# Minibinder variants against a Streptomyces S26 signal peptidase

The binder covers an exposed strand edge near the N-terminus of this S26 family signal peptidase and a neighbouring hydrophobic patch bordered by charged loops.

Target: MYEDGARVLVHRGGRIAVGRIVVLERPAPGVTWPLPSVDRAASSRAVAARQWIIKRVAAVPGDPAPLDRVPGLDRTEGSVVPPGRLVLLGDNPTNSYDSRQAGYFPVERVLSTVVGR

Starting binder, 93 residues: HNPTFKYKIKITALKNKNGKKNYYLITITPIGGGPPGKISPEQFEQVLEAAIQVLLQMPDDEEEDEEDEEEVEEELEEVVEEEEVEVEVEQQQ

All structures and outcomes here come from computation, not experiment.

The binder's second strand pairs with the target's A6, V8 and V10, while its helix lies over the target's V23, W52 and I54. Each variant changes the current lead, the best binder so far.

## Y24R

With Y24R, binding would probably improve. Tyrosine and arginine at this strand position make the same backbone hydrogen bond to the target's V10. Elsewhere, binder L48 gains the target's I21 and binder F44 loses its V8, which does not clearly explain the gain. This variant becomes the current lead.

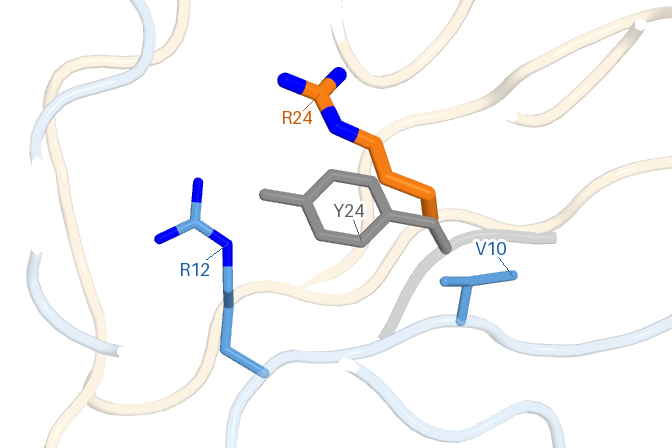
Y24R near target V10 and R12, with the old side chain gray, the new one orange and target residues blue. Dashes in these pictures mark polar contacts in a single prediction; the description keeps to bonds found in a majority of the models.

## K38R/L48P/E49A/L56F

Checked in silico, this set looks like a large downgrade. In the lead, loop residue K38 touches the target's M1, while helix residues L48, E49 and L56 cover its I21, I54, V47 and W52. The variant cannot be placed reliably. Proline may disrupt the helix, though its effect is not isolated.

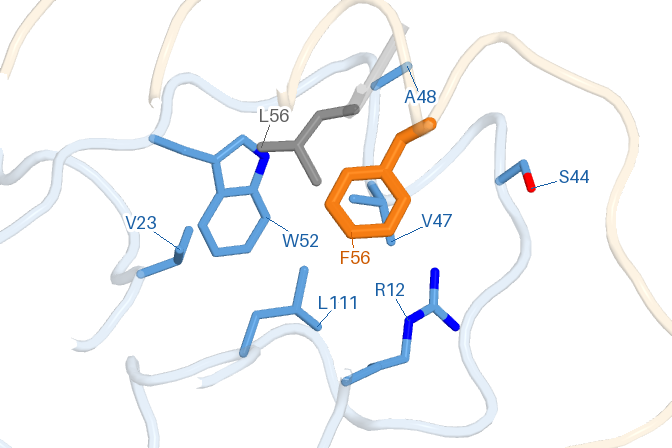
L56F with target V23, V47, W52 and L111.

## I26V/I28N/S40I

These changes seem to hurt predicted binding. In the lead, I26 and I28 pair with the target's strand at V8, G5 and A6, and loop residue S40 grazes its Y2. The variant's placement is uncertain. Asparagine favors strands less than isoleucine does, so the pairing may suffer.

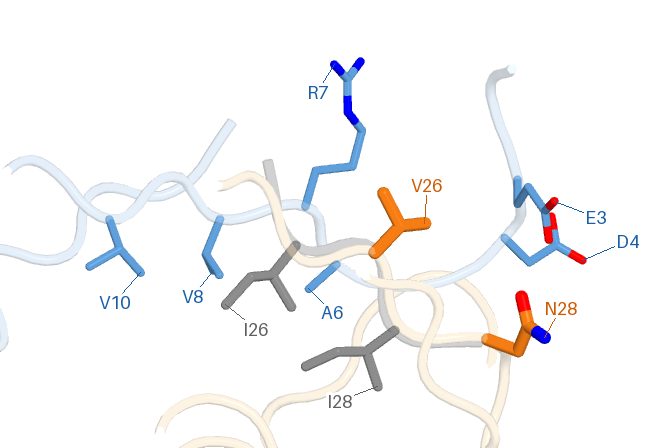
I26V/I28N with target A6, V8 and V10.

## E45N/E49R

This variant's affinity is estimated to be lower than the current lead's. On the helix, E45 hydrogen-bonds to the backbone of the target's D91 and N92, and both glutamates rest against its I54. N45 only brushes this area and R49 makes no lasting contact, suggesting that the helix loses support.

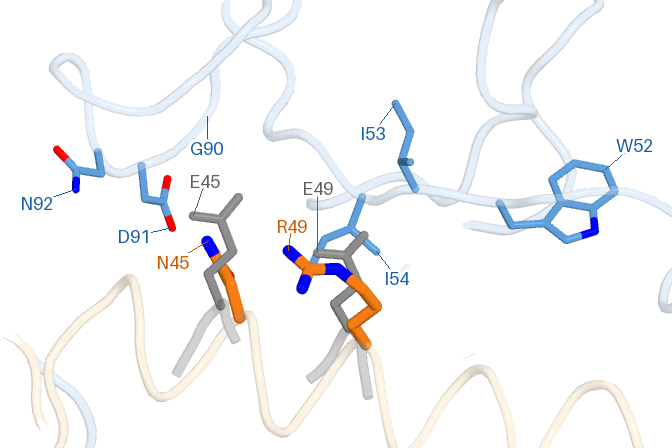
E45N/E49R with target I54, D91 and N92.

## G37H

Carrying G37H, the binder is predicted to bind much like the current lead. The loop loses a backbone hydrogen bond to the target's D4, while binder E42 and E45 gain contacts with its P93 and N92, perhaps compensating. The lead keeps glycine.

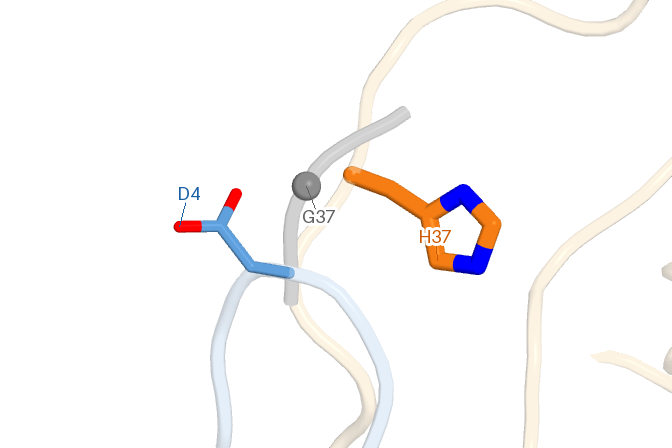
G37H near target D4.

## P30R/L55I/L56Y/E67V

Relative to the current lead, this set seems to favor complex formation in the model. On the helix, Y56 keeps leucine's contact with the target's V47, trades its W52 for V23, L111 and S112, and hydrogen-bonds to S112. A ring with a polar tip plausibly suits this partly polar site.

Strand residue R30 turns proline's contact with the target's D4 into a backbone hydrogen bond. Loop residue V67 pairs with the backbone of the target's R12, where glutamate had no stable partner, while helix position 55 lets go of its V10. All four changes carry forward.

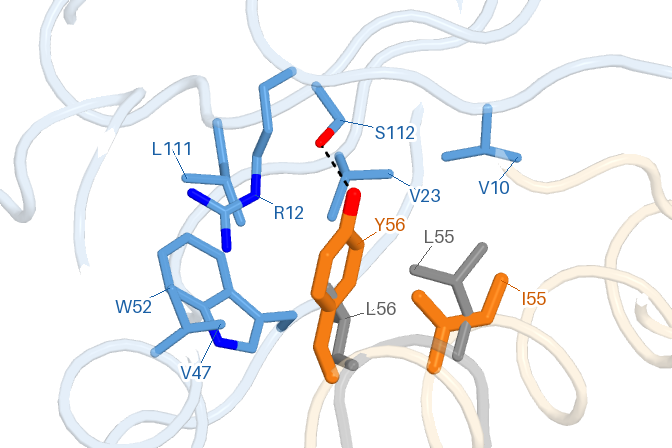
L56Y/L55I with target V10, V23, V47, L111 and S112.

## I28F/E42D/F44M/E45I

With these changes, binding would probably be badly compromised. Strand residue F28 keeps the backbone bond to the target's G5 but loses that to A6. On the helix, I45 cannot make glutamate's hydrogen bonds, and D42 puts negative charge beside the target's D91. M44 preserves phenylalanine's contacts with the target's Y2 and V8, so the lost bonds and repulsion are likelier causes.

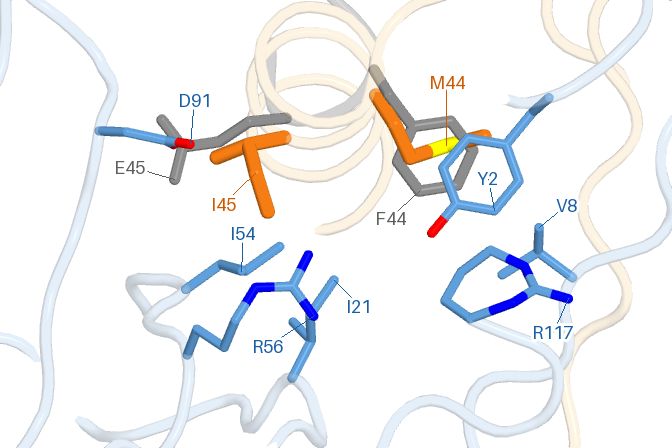
E45I/F44M with target Y2, V8, I21, I54 and D91.

## I52V/E66F

In silico, this pair looks like a downgrade. The shorter V52 on the helix still reaches the target's V23 but not V10, possibly leaving a gap. In the loop, F66 moves to the target's R12, giving up glutamate's contacts with G13 and R40.

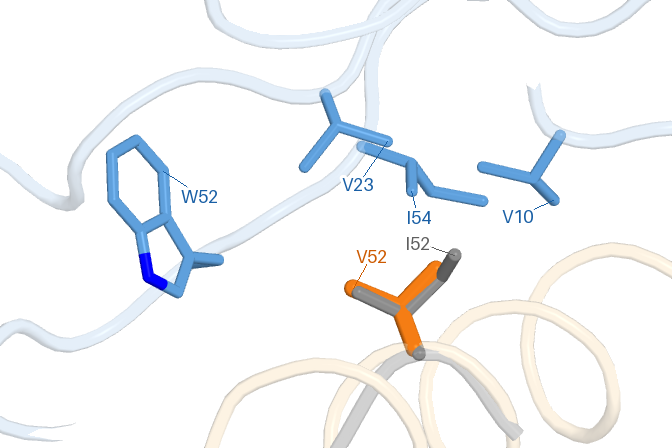
I52V with target V10 and V23.

## L14E/K38P/F44V/Q57K

This set seems to hurt predicted binding severely. Loop residue P38 loses lysine's salt bridge to the target's E3. On the helix, the smaller V44 no longer reaches the target's V8, and K57 drops a hydrogen bond to its R50 backbone. E14, in the first strand, loses only a faint contact with the target's L9. Several losses may add up.

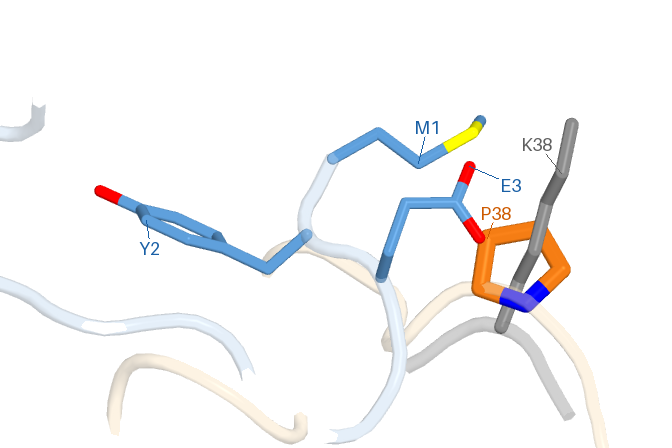
K38P with target M1, Y2 and E3.

## R24Y/Y56L/V67E

Affinity with these reversions is estimated to be far lower than the current lead's. Y24 retains the backbone bond to the target's V10, but L56 loses its L111 and S112, and E67 no longer pairs with its R12. The remaining R30 and I55 apparently cannot sustain the earlier gains alone.

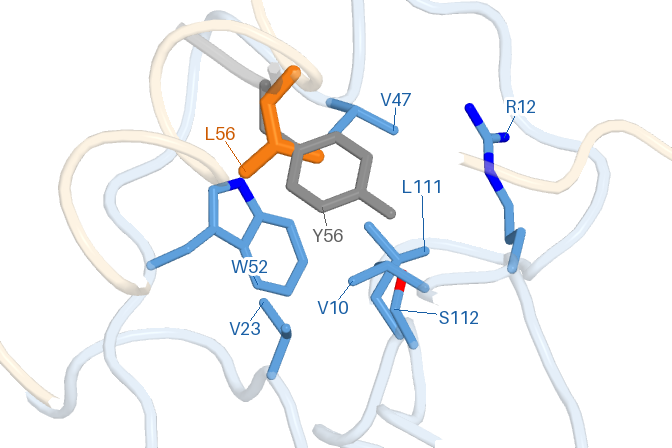
Y56L with target V47, W52, L111 and S112.

## L14F/E45V/Q46R/P59K

Carrying this set, the binder is predicted to bind far worse. V45 still touches the target's I54 and D91 but loses the hydrogen bonds to D91 and N92. Just past the helix, K59 abandons proline's contacts with the target's S44, R45 and A48, perhaps repelled by that arginine. Positions 14 and 46 make little contact before or after.

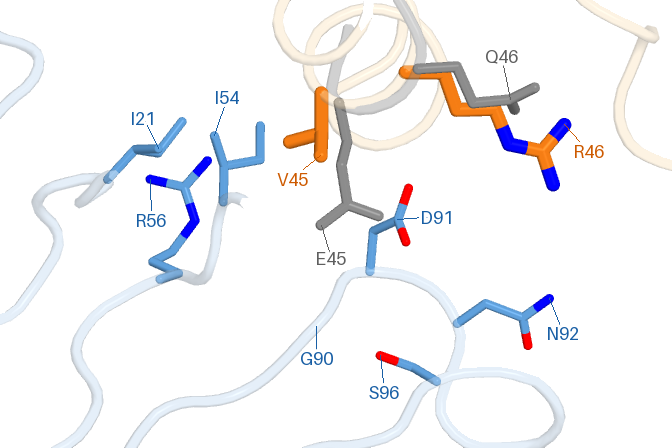
E45V/Q46R with target I54, D91 and N92.

## R30H/E42F/D60M/E66N

Relative to the current lead, these changes seem to disfavor the modelled complex. H30, F42 and M60 preserve contacts with the target's D4, N92 and S44, respectively. N66 loses the target's G13 and R40, hinting that a negative charge is useful near that arginine.

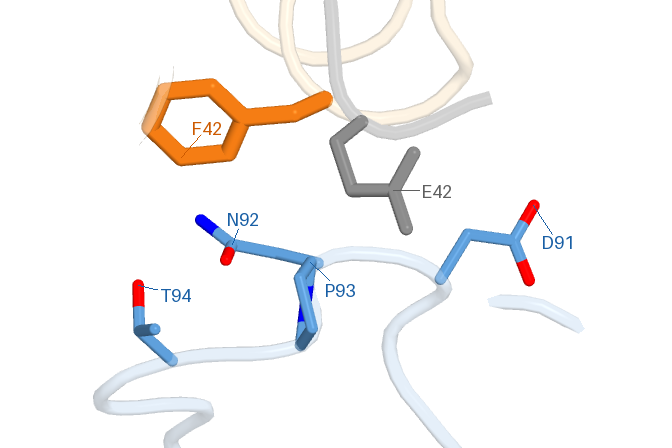
E42F with target D91, N92 and P93.

## R24V/G37W/L48R/V67T

With this set, binding would probably be much weaker. In the lead, R24 and V67 bond to the backbone of the target's V10 and R12, G37 skims its Y2 and D4, and L48 nestles against its I21, I54 and V114. No dependable complex emerges. Burying arginine in that hydrophobic patch is one plausible cause.

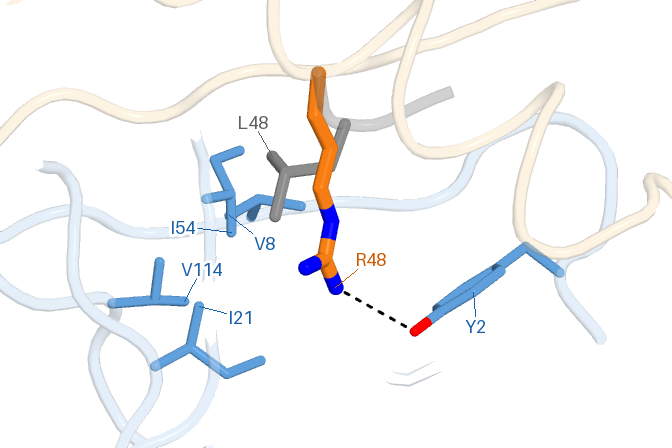
L48R with target I21, I54 and V114.

## P41N/E42S

Checked in silico, this pair looks like an upgrade. At the start of the helix, N41 stays against the target's D91 and hydrogen-bonds to its M1 backbone, which proline merely touched. S42 has lighter contact with the target's N92 than glutamate did, and removing a charge near D91 may also help. Both changes enter the lead.

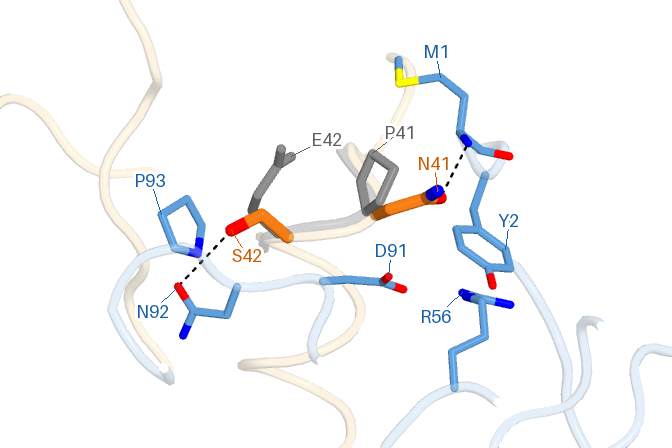
P41N/E42S with target M1, D91 and N92.

## R24Y/E49L/D60Y

These changes seem to help predicted binding, and the binder shifts on the target. L49 adds the target's W52 to glutamate's contact with I54, a sensible hydrophobic match. Loop residue Y60 exchanges aspartate's hydrogen bonds to the target's S44 for contact with its R12, R40 and A41.

Y24 keeps the strand bond and now touches the target's R12, while binder N22 extends the pairing to that residue. Arginine won at position 24 earlier, so the preference may depend on context. This variant becomes the current lead.

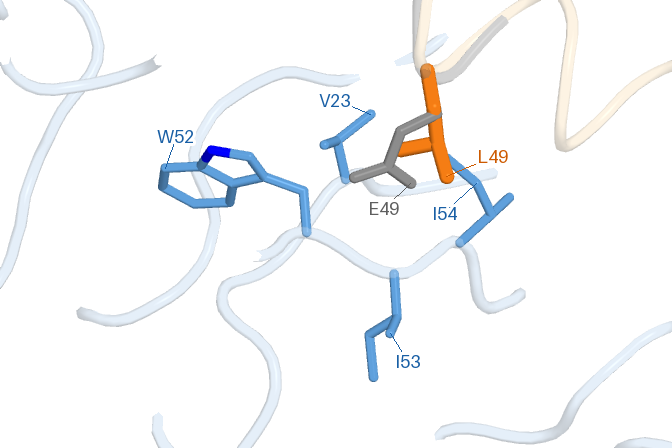
E49L with target W52 and I54, the old binder overlaid on the new pose.

## Y23K/T29D/P36L/I39T

This variant's affinity is estimated to be lower than the current lead's. On the strand, K23 loses tyrosine's hydrogen bond to the target's H11. D29 gains a bond to the target's G5 backbone but approaches its like-charged D4. In the loop, L36 loses the target's D4 and T39 loses its Y2 and E3, probably loosening this end of the interface.

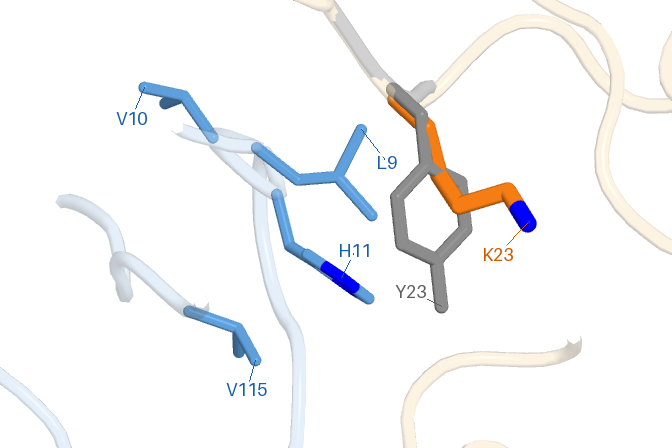
Y23K with target L9 and H11.

## The final design

The best design carries P30R/P41N/E42S/E49L/L55I/L56Y/D60Y/E67V, with tyrosine restored at 24. It is predicted to bind far better than the starting binder, with a confidently modelled interface.

Final sequence: HNPTFKYKIKITALKNKNGKKNYYLITITRIGGGPPGKISNSQFEQVLLAAIQVIYQMPYDEEEDEVDEEEVEEELEEVVEEEEVEVEVEQQQ

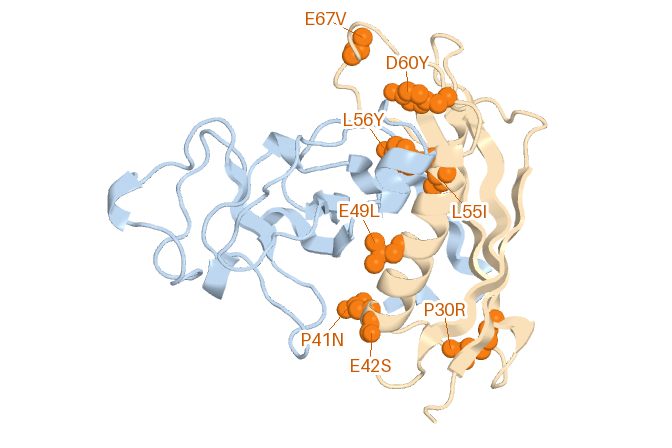
The final complex, with the target pale blue, the binder pale orange and side chains that differ from the start as orange spheres.

## What this target wants

Most changes come in groups, so individual preferences are inferences. The predictions favor extensive backbone pairing: binder N22, Y24, I26 and I28 along the target's strand from R12 back to G5, with I39 against its Y2.

On the helix, they favor hydrophobic F44, L48, L49 and I52 over the target's V8, V23, W52, I54 and V114, and a tyrosine at 56 that hydrogen-bonds near its L111 and S112. Small polar residues at 41 and 42 suit the area around the target's D91, and glutamate at 45 belongs to every lead. At the rim, binder Y60 lies against the target's R12 and R40, while acidic E66, D68 and E73 form salt bridges with its R40, R15 and R7.

The predictions argue against proline or arginine at 48, smaller side chains at 44 or 52, changes that weaken strand pairing, and aspartates placed beside the target's D4 or D91.